Designing an antibody Fv against a glutaredoxin domain

The target is a glutaredoxin domain-containing protein from Heyndrickxia oleronia.

Target sequence: MKITVYSSDTCPHCVSLKKWLKNNQIDYIEKNVKKAKFAEELQNKGIKVIPYMTIEDENTKEVDSFVGFNPKILAERLL

Starting heavy and light variable domains: VH: QVQLQESGPGLVAPSQSLSITCTVSGFSLSDADINWVRQPPGKGLEWLGMIWGEDFTSYNSALKSRLSISKDNSKSQVFLKMNSLHTDDTARYYCAREDYSALLYWGQGTTLTVSS VL: DIVLTQSPASLSASVGETVTITCRASGNAYNILAWYQQKQGKSPQLLVYSDGRLADGVPSRFSGSGSGTQYSLKINSLQPEDFGSYYCQHHSFLSLTFGGGTKLEIK

Computed backbone of the complex, before any changes:
Amino acid sequence: MKITVYSSDTCPHCVSLKKWLKNNQIDYIEKNVKKAKFAEELQNKGIKVIPYMTIEDENTKEVDSFVGFNPKILAERLL
Amino acid sequence: QVQLQESGPGLVAPSQSLSITCTVSGFSLSDADINWVRQPPGKGLEWLGMIWGEDFTSYNSALKSRLSISKDNSKSQVFLKMNSLHTDDTARYYCAREDYSALLYWGQGTTLTVSS
Amino acid sequence: DIVLTQSPASLSASVGETVTITCRASGNAYNILAWYQQKQGKSPQLLVYSDGRLADGVPSRFSGSGSGTQYSLKINSLQPEDFGSYYCQHHSFLSLTFGGGTKLEIK
């Protein structure tokens, strides 16, 4: 399971998501959108709001995506 | 003590270019996200654009062809440039520091009048 | 991008009254919605940010609420210093959008 989070440090929901993941000992790759490369990746995906999180199944390569921070939905998916 | 202060030319003729400087203190500009907002007399607030970190700018799509935002971290200054001025560009211009996906710290603003 | 529609455009009220200003977004704003107060001749001041949180130093008579496309700012027991203009704001990934404003005047 590969988890990627597009975020910034000045986005309240991003801070909450990253804290929730750390508290639940879930590893993730952070793509800080203040770097132009990662901002362009989100623009190309048509994403308008951060945080944006993806979960890739490493076996099937299926990808789930999540916009914003909803801890109930995340707990159902990841815990 | 976060402070932002705008300075600009005050009066400019149509078709010329504008340069406004935002001088900041009390924080490191390299770690900050700065936005520019204007307000025509008696009108509402209009977002112009932002500069994030070192690598990224974004602009109001209606004005993008005329705008440029840049900064000099060593001078603690952010610059707004606007070309091809019209009388409709008459407004008070603000710089503001973004926090919490909102604009927490604002300068006092500087008035630009575009008049022949 | 998201368009924010504020209502009413202007409002008259007396000291001590309770008022509500609304902000309708053209799409889901994900509770990333801020409210500003601007007094005549002054810079805007942040009142409320994401999830209805009050900015530091803002009196508790101000409250923000809403979700999805509908948001409001409520001002309980108006004080003389509360008259002025109010703006809502959403921050999409690459842009900021302001509502058209609401002018709150003394009756």

Residues are numbered sequentially along each chain. Binder residues are labelled heavy or light, and all others belong to the target. Every structure and outcome here comes from computational prediction, and none has been measured.

The site spans loop residues T10, C11, V33, K34 and I47 to I50, helical residues P12, H13, S16, A39, L42 and Q43, and strand residue V67. At the start, heavy CDR-H3 pairs its backbone with that of T10, while CDR-H1 and CDR-H2 meet the region around K34. Light CDR-L2 covers P12 and H13, and light Y30 rests on V49 and V67. Light F93 lies against V33, A39, L42, K48 and I50, and hydrogen-bonds to K48 through the backbone. Each mutant is built from and compared with the incumbent, the best design so far.

Mutant 1. Light I32L alters a CDR-L1 residue that grazes H13, V49 and I50. Introduced into the incumbent, it produces a predicted loss in binding. Leucine packs on H13 but leaves V49 and I50, while heavy W52 loses V33 and heavy S101 loses its backbone hydrogen bond to T10. Moving the side chain's branch point may shift how the whole Fv sits.

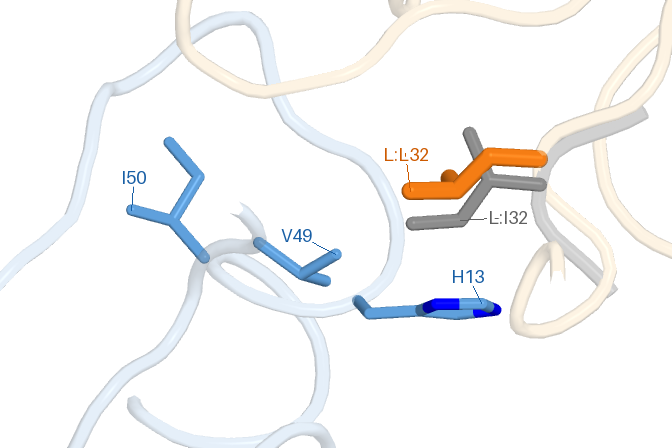
Light I32L beside H13, V49 and I50, with the old side chain gray, the new one orange and target residues blue. Dashes in these pictures mark polar contacts in a single prediction; the description keeps to bonds found in a majority of the models.

Mutant 2. Heavy S101I replaces a CDR-H3 serine whose backbone bonds to that of T10. Should the binder carry it, affinity is expected to fall. Isoleucine packs on C11, and light S92 settles against K48, but the backbone bond disappears. A bulky, β-branched residue probably hinders the close approach of the main chains.

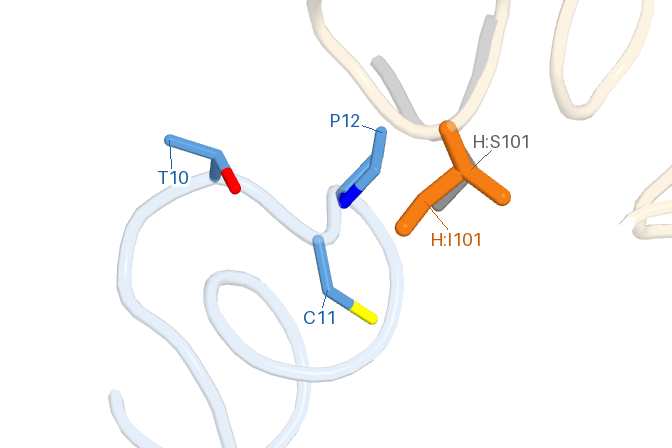
Heavy S101I with target T10, C11 and P12.

Mutant 3. Heavy D99S removes a CDR-H3 charge that only brushes T10. The mutant is predicted to be comparable to the incumbent, and is not kept. Serine brushes T10 just as lightly, suggesting that the carboxylate contributes little here.

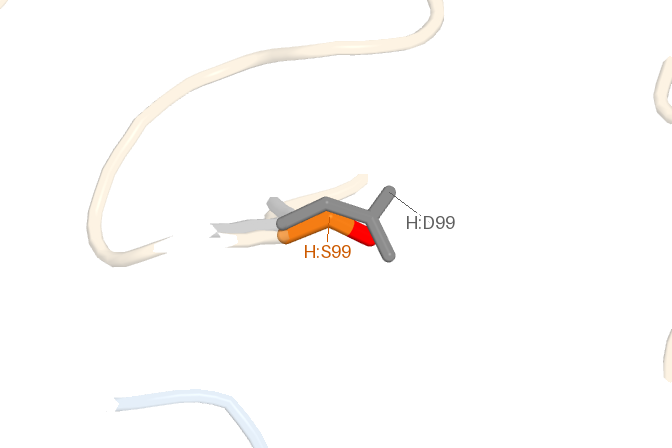
Heavy D99S, with no target residue near enough to be drawn.

Mutant 4. Heavy D31Q changes a CDR-H1 residue at the fringe of K34. As a result, predicted affinity is neither gained nor lost, and aspartate stays. Glutamine is equally peripheral. An acid near a lysine seems to be worth little when the pair scarcely meets.

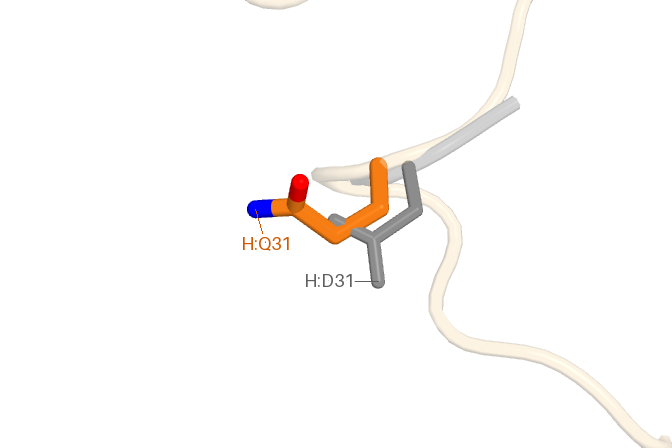
Heavy D31Q, with no target residue within drawing range.

Mutant 5. Heavy D33E lengthens the CDR-H1 acid that forms a salt bridge with K34. In the incumbent, it produces a gain in modelled binding and is carried forward. The bridge persists, although heavy W52 loses V33 and light F93 loses I50. The extra methylene may let the charges meet more comfortably, but the contacts alone do not explain the gain.

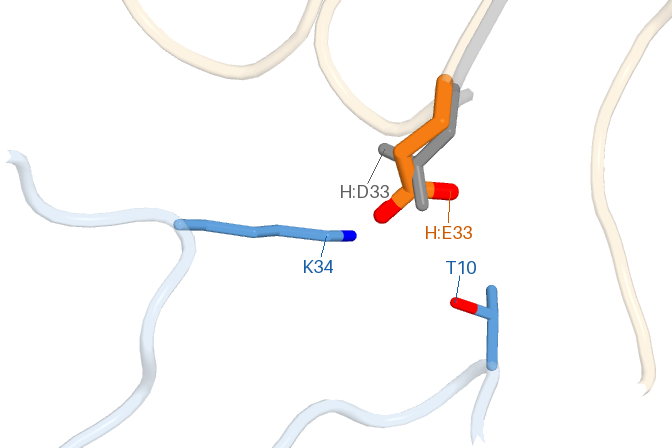
Heavy D33E with target T10 and K34.

Mutant 6. Heavy D99L, heavy Y100L and light N31H are made together. Heavy D99 skims T10, heavy Y100 bonds to the T10 backbone and packs on P12, and light N31 in CDR-L1 skims H13. With all three, affinity is expected to fall sharply. Heavy L99 packs on T10, the other substituted positions keep their contacts, and light S92 gains K48. However, the salt bridge from heavy E33 and the backbone bond from heavy S101 both break. These polar losses may account for the drop, which cannot be assigned to any one substitution.

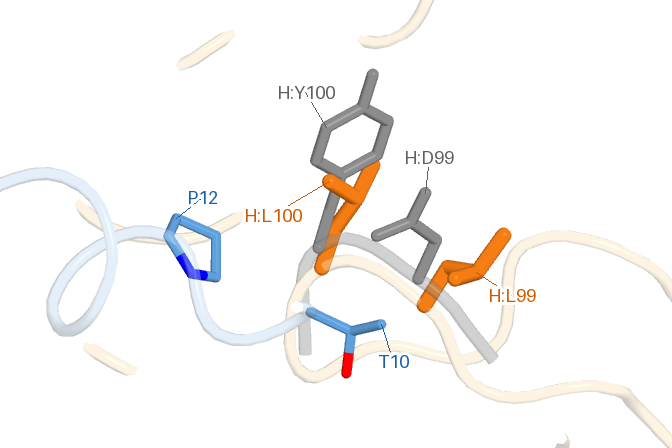
Heavy Y100L and heavy D99L with target T10 and P12.

Mutant 7. Light I32V shortens the isoleucine lying at the edge of H13, V49 and I50. The mutant is a weaker predicted binder than the incumbent. Valine retains only a faint touch on H13. Since leucine also gives up V49 and I50, isoleucine's particular shape may be what reaches this hydrophobic loop.

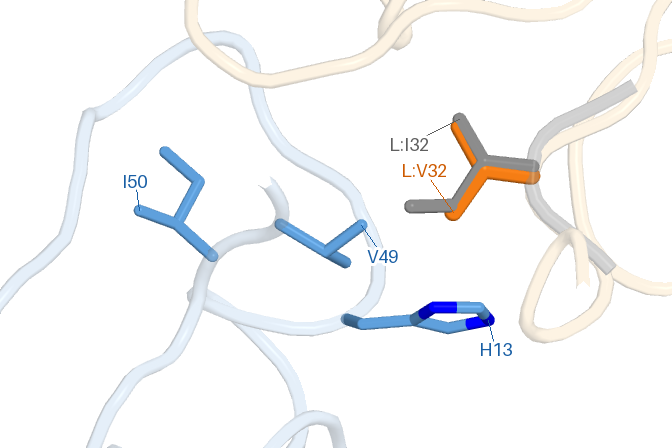
Light I32V with target H13, V49 and I50.

Mutant 8. Heavy F56Y, light Y49V and light D51K are combined. Heavy F56 in CDR-H2 lies along K34, K35 and A36, the framework residue light Y49 packs on P12, and light D51 in CDR-L2 both packs on and hydrogen-bonds to H13. Much of the predicted affinity is lost as a result. The complex has no reliable modelled orientation, so new contacts cannot be read. Reversing the charge beside H13 is a plausible cause, but is not tested alone.

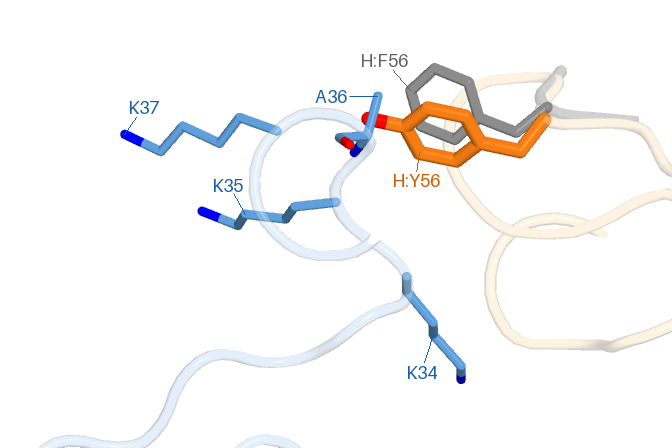
Heavy F56Y, with the mutant overlaid on the earlier design's pose, beside K34, K35, A36 and K37.

Mutant 9. Light Y49F accompanies light S92D and light L94E in CDR-L3. The original residues respectively pack on P12, graze K48 and pack on Q43. Introduced into the incumbent, the set produces a large predicted loss in binding. Light D92 packs on K48 and light E94 adds a hydrogen bond to Q43. Light D1 bridges to K48, light N31 bonds to H13 and light F93 regains I50. Yet light F49 has no stable contact, light S50 leaves P12 and light D51 leaves H13. The new contacts apparently cannot repay the release of CDR-L2.

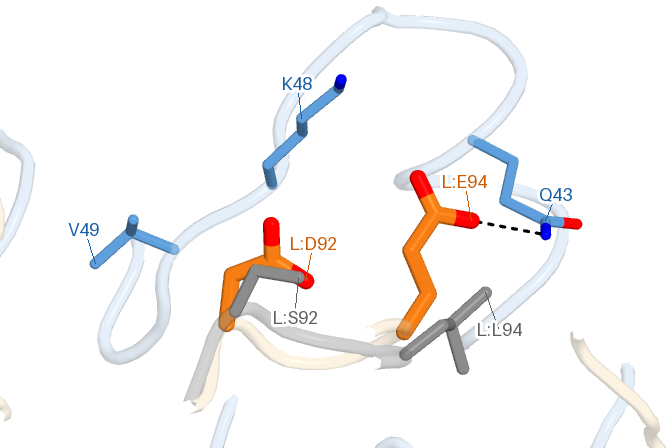
Light L94E and light S92D with target Q43, K48 and V49.

Mutant 10. Light D51Y exchanges the aspartate bonded to H13 for an aromatic residue. Should the binder carry this substitution, its computed affinity drops steeply. No dependable placement on the target emerges. This isolates position 51, and suggests that a compact hydrogen-bond acceptor suits the histidine much better than a large ring does.

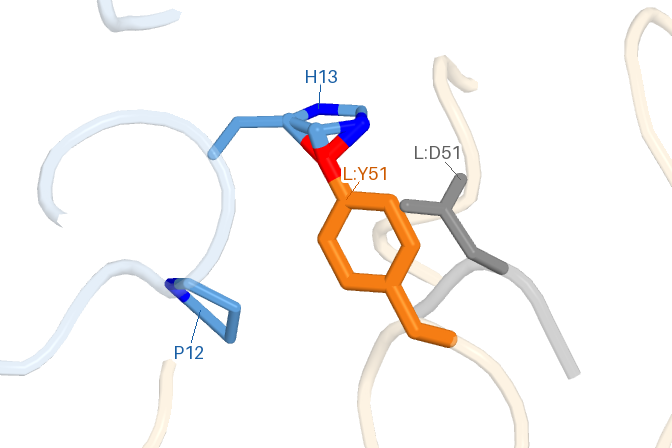
Light D51Y with target P12 and H13.

Mutant 11. Heavy W52Y, heavy F56L and light S92E are made together. Heavy W52 in CDR-H2 packs on K34, heavy F56 spans K34 to A36, and light S92 just reaches K48. The mutant is predicted to bind more strongly and becomes the incumbent. Heavy Y52 keeps K34, heavy L56 touches only A36, light E92 packs on K48, and light R53 gains a hydrogen bond to S16. Less bulk in CDR-H2 and an acid near K48 may both help, though their shares cannot be separated.

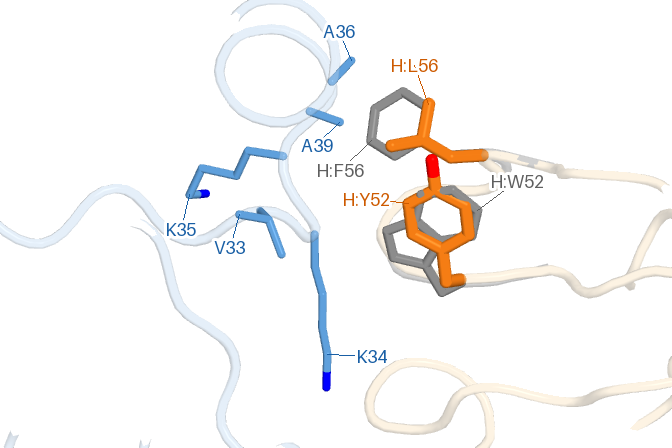
Heavy W52Y and heavy F56L with target V33, K34, K35, A36 and A39.

Mutant 12. Heavy Y52E, heavy S101T and light S50H replace, respectively, a ring resting on K34, a backbone partner of T10 and a CDR-L2 serine against P12 and H13. As a result, predicted affinity is greatly reduced. Heavy E52 hardly reaches K34, heavy T101 only brushes P12, and light H50 keeps P12 alone. Heavy E33 bonds to T10 and light D1 bridges to K48, but light Y49 leaves P12 and neither heavy Y100 nor heavy T101 pairs with the T10 backbone. Threonine is β-branched like the isoleucine of mutant 2 and may interfere similarly, although the other substitutions could contribute.

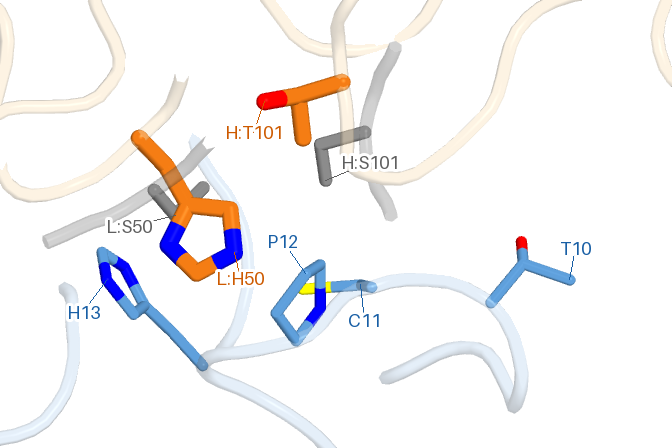
Light S50H and heavy S101T with target T10, C11, P12 and H13.

Mutant 13. Heavy E33D, light Y49L and light D51Y alter the salt bridge to K34, a contact on P12 and the hydrogen bond to H13. Together they produce a large loss in modelled binding. Heavy D33 keeps the bridge and bonds to T10. Light Y51 packs on H13 but now directs its hydrogen bond to the F69 backbone, and light L49 finds no lasting partner. Heavy Y100 loses its bond to T10, light S50 its packing on P12 and light R53 its bond to S16. Given mutant 10, light Y51 is a likely contributor.

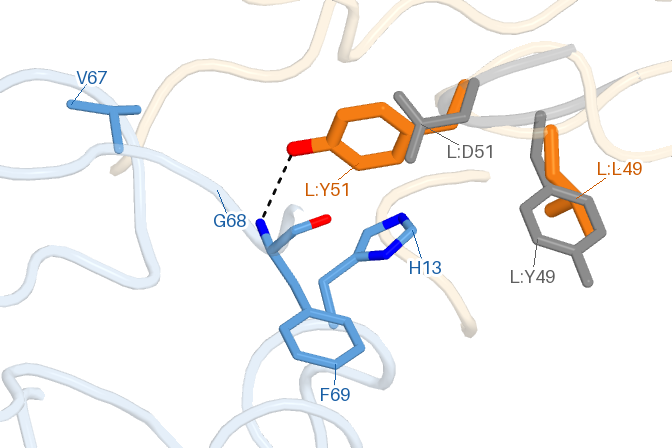
Light D51Y and light Y49L, with the old binder overlaid on the new pose, beside H13, V67, G68 and F69.

Mutant 14. Heavy Y52L removes the aromatic ring lying against K34. Should the binder carry it, affinity is predicted to rise, so leucine is adopted. It only grazes V33 and K34. Heavy E33 loses K34, salt bridge included, and light R53 loses S16, while heavy E98 in CDR-H3 gains a hydrogen bond to T10. A smaller nonpolar residue may let CDR-H3 settle closer to T10. The salt bridge appears dispensable in this setting.

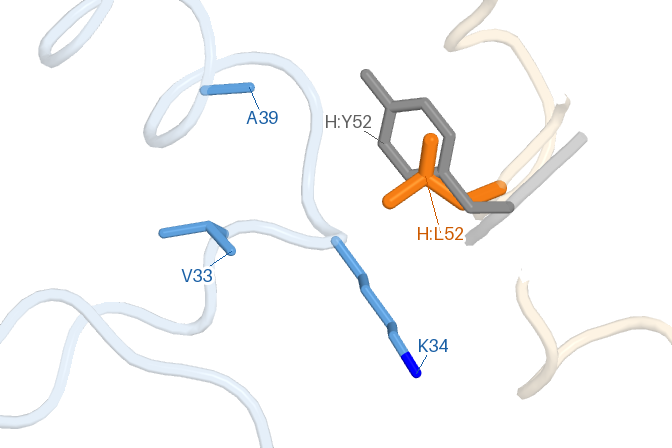
Heavy Y52L with target V33, K34 and A39.

Mutant 15. Heavy D99E extends an aspartate that now packs on T10. The mutant is a weaker predicted binder than the incumbent. Glutamate scarcely touches T10, heavy E98 loses its bond there and heavy Y100 leaves P12, although heavy E33 gains contacts with T10 and K34. Since serine was tolerated earlier, length probably matters more than charge at this position.

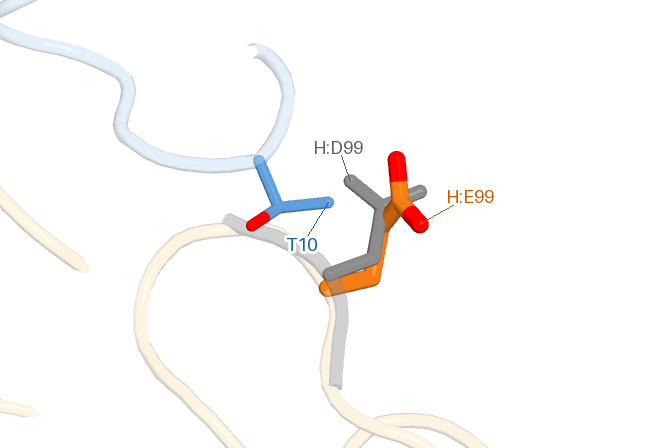
Heavy D99E with target T10.

The best design overall is mutant 14, carrying heavy D33E, W52L and F56L with light S92E. It is predicted to bind far better than the starting Fv, and its interface is modelled with confidence.

Final sequences: VH: QVQLQESGPGLVAPSQSLSITCTVSGFSLSDAEINWVRQPPGKGLEWLGMILGEDLTSYNSALKSRLSISKDNSKSQVFLKMNSLHTDDTARYYCAREDYSALLYWGQGTTLTVSS VL: DIVLTQSPASLSASVGETVTITCRASGNAYNILAWYQQKQGKSPQLLVYSDGRLADGVPSRFSGSGSGTQYSLKINSLQPEDFGSYYCQHHEFLSLTFGGGTKLEIK

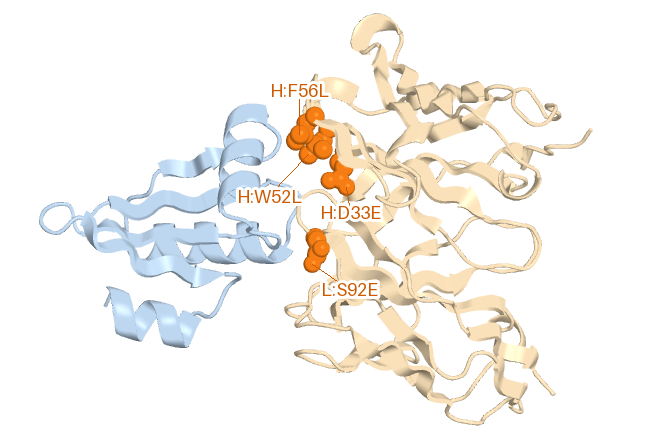
The final complex, with the target pale blue, the binder pale orange and side chains that differ from the start as orange spheres.

The predictions favor a binder that holds T10, P12 and H13 closely. At T10, they favor backbone pairing through heavy Y100 and a small, unbranched heavy S101, supported by a hydrogen bond from heavy E98 and a short side chain at heavy 99. P12 is covered by heavy Y100, light Y49 and light S50, and H13 is best met by the compact acid light D51.

Across the rest of the site, the favored design keeps aromatic light F93 against V33, A39, L42 and K48, and light Y30 against V49 and V67, though neither was varied. It retains isoleucine at light 32 and leucine at light 94 against Q43. Leucine is preferred at heavy 52, while heavy L56 and light E92 are supported only as part of a combination. Heavy E33 is preferred to aspartate, but its bridge to K34 need not survive.

The predictions argue against bulk at light 51, β-branching at heavy 101 and a longer side chain at heavy 99. Replacing light Y49 is also suspect, although it was never tried alone. Above all, they disfavor new contacts gained at the cost of the T10 backbone pairing or the hold on P12 and H13.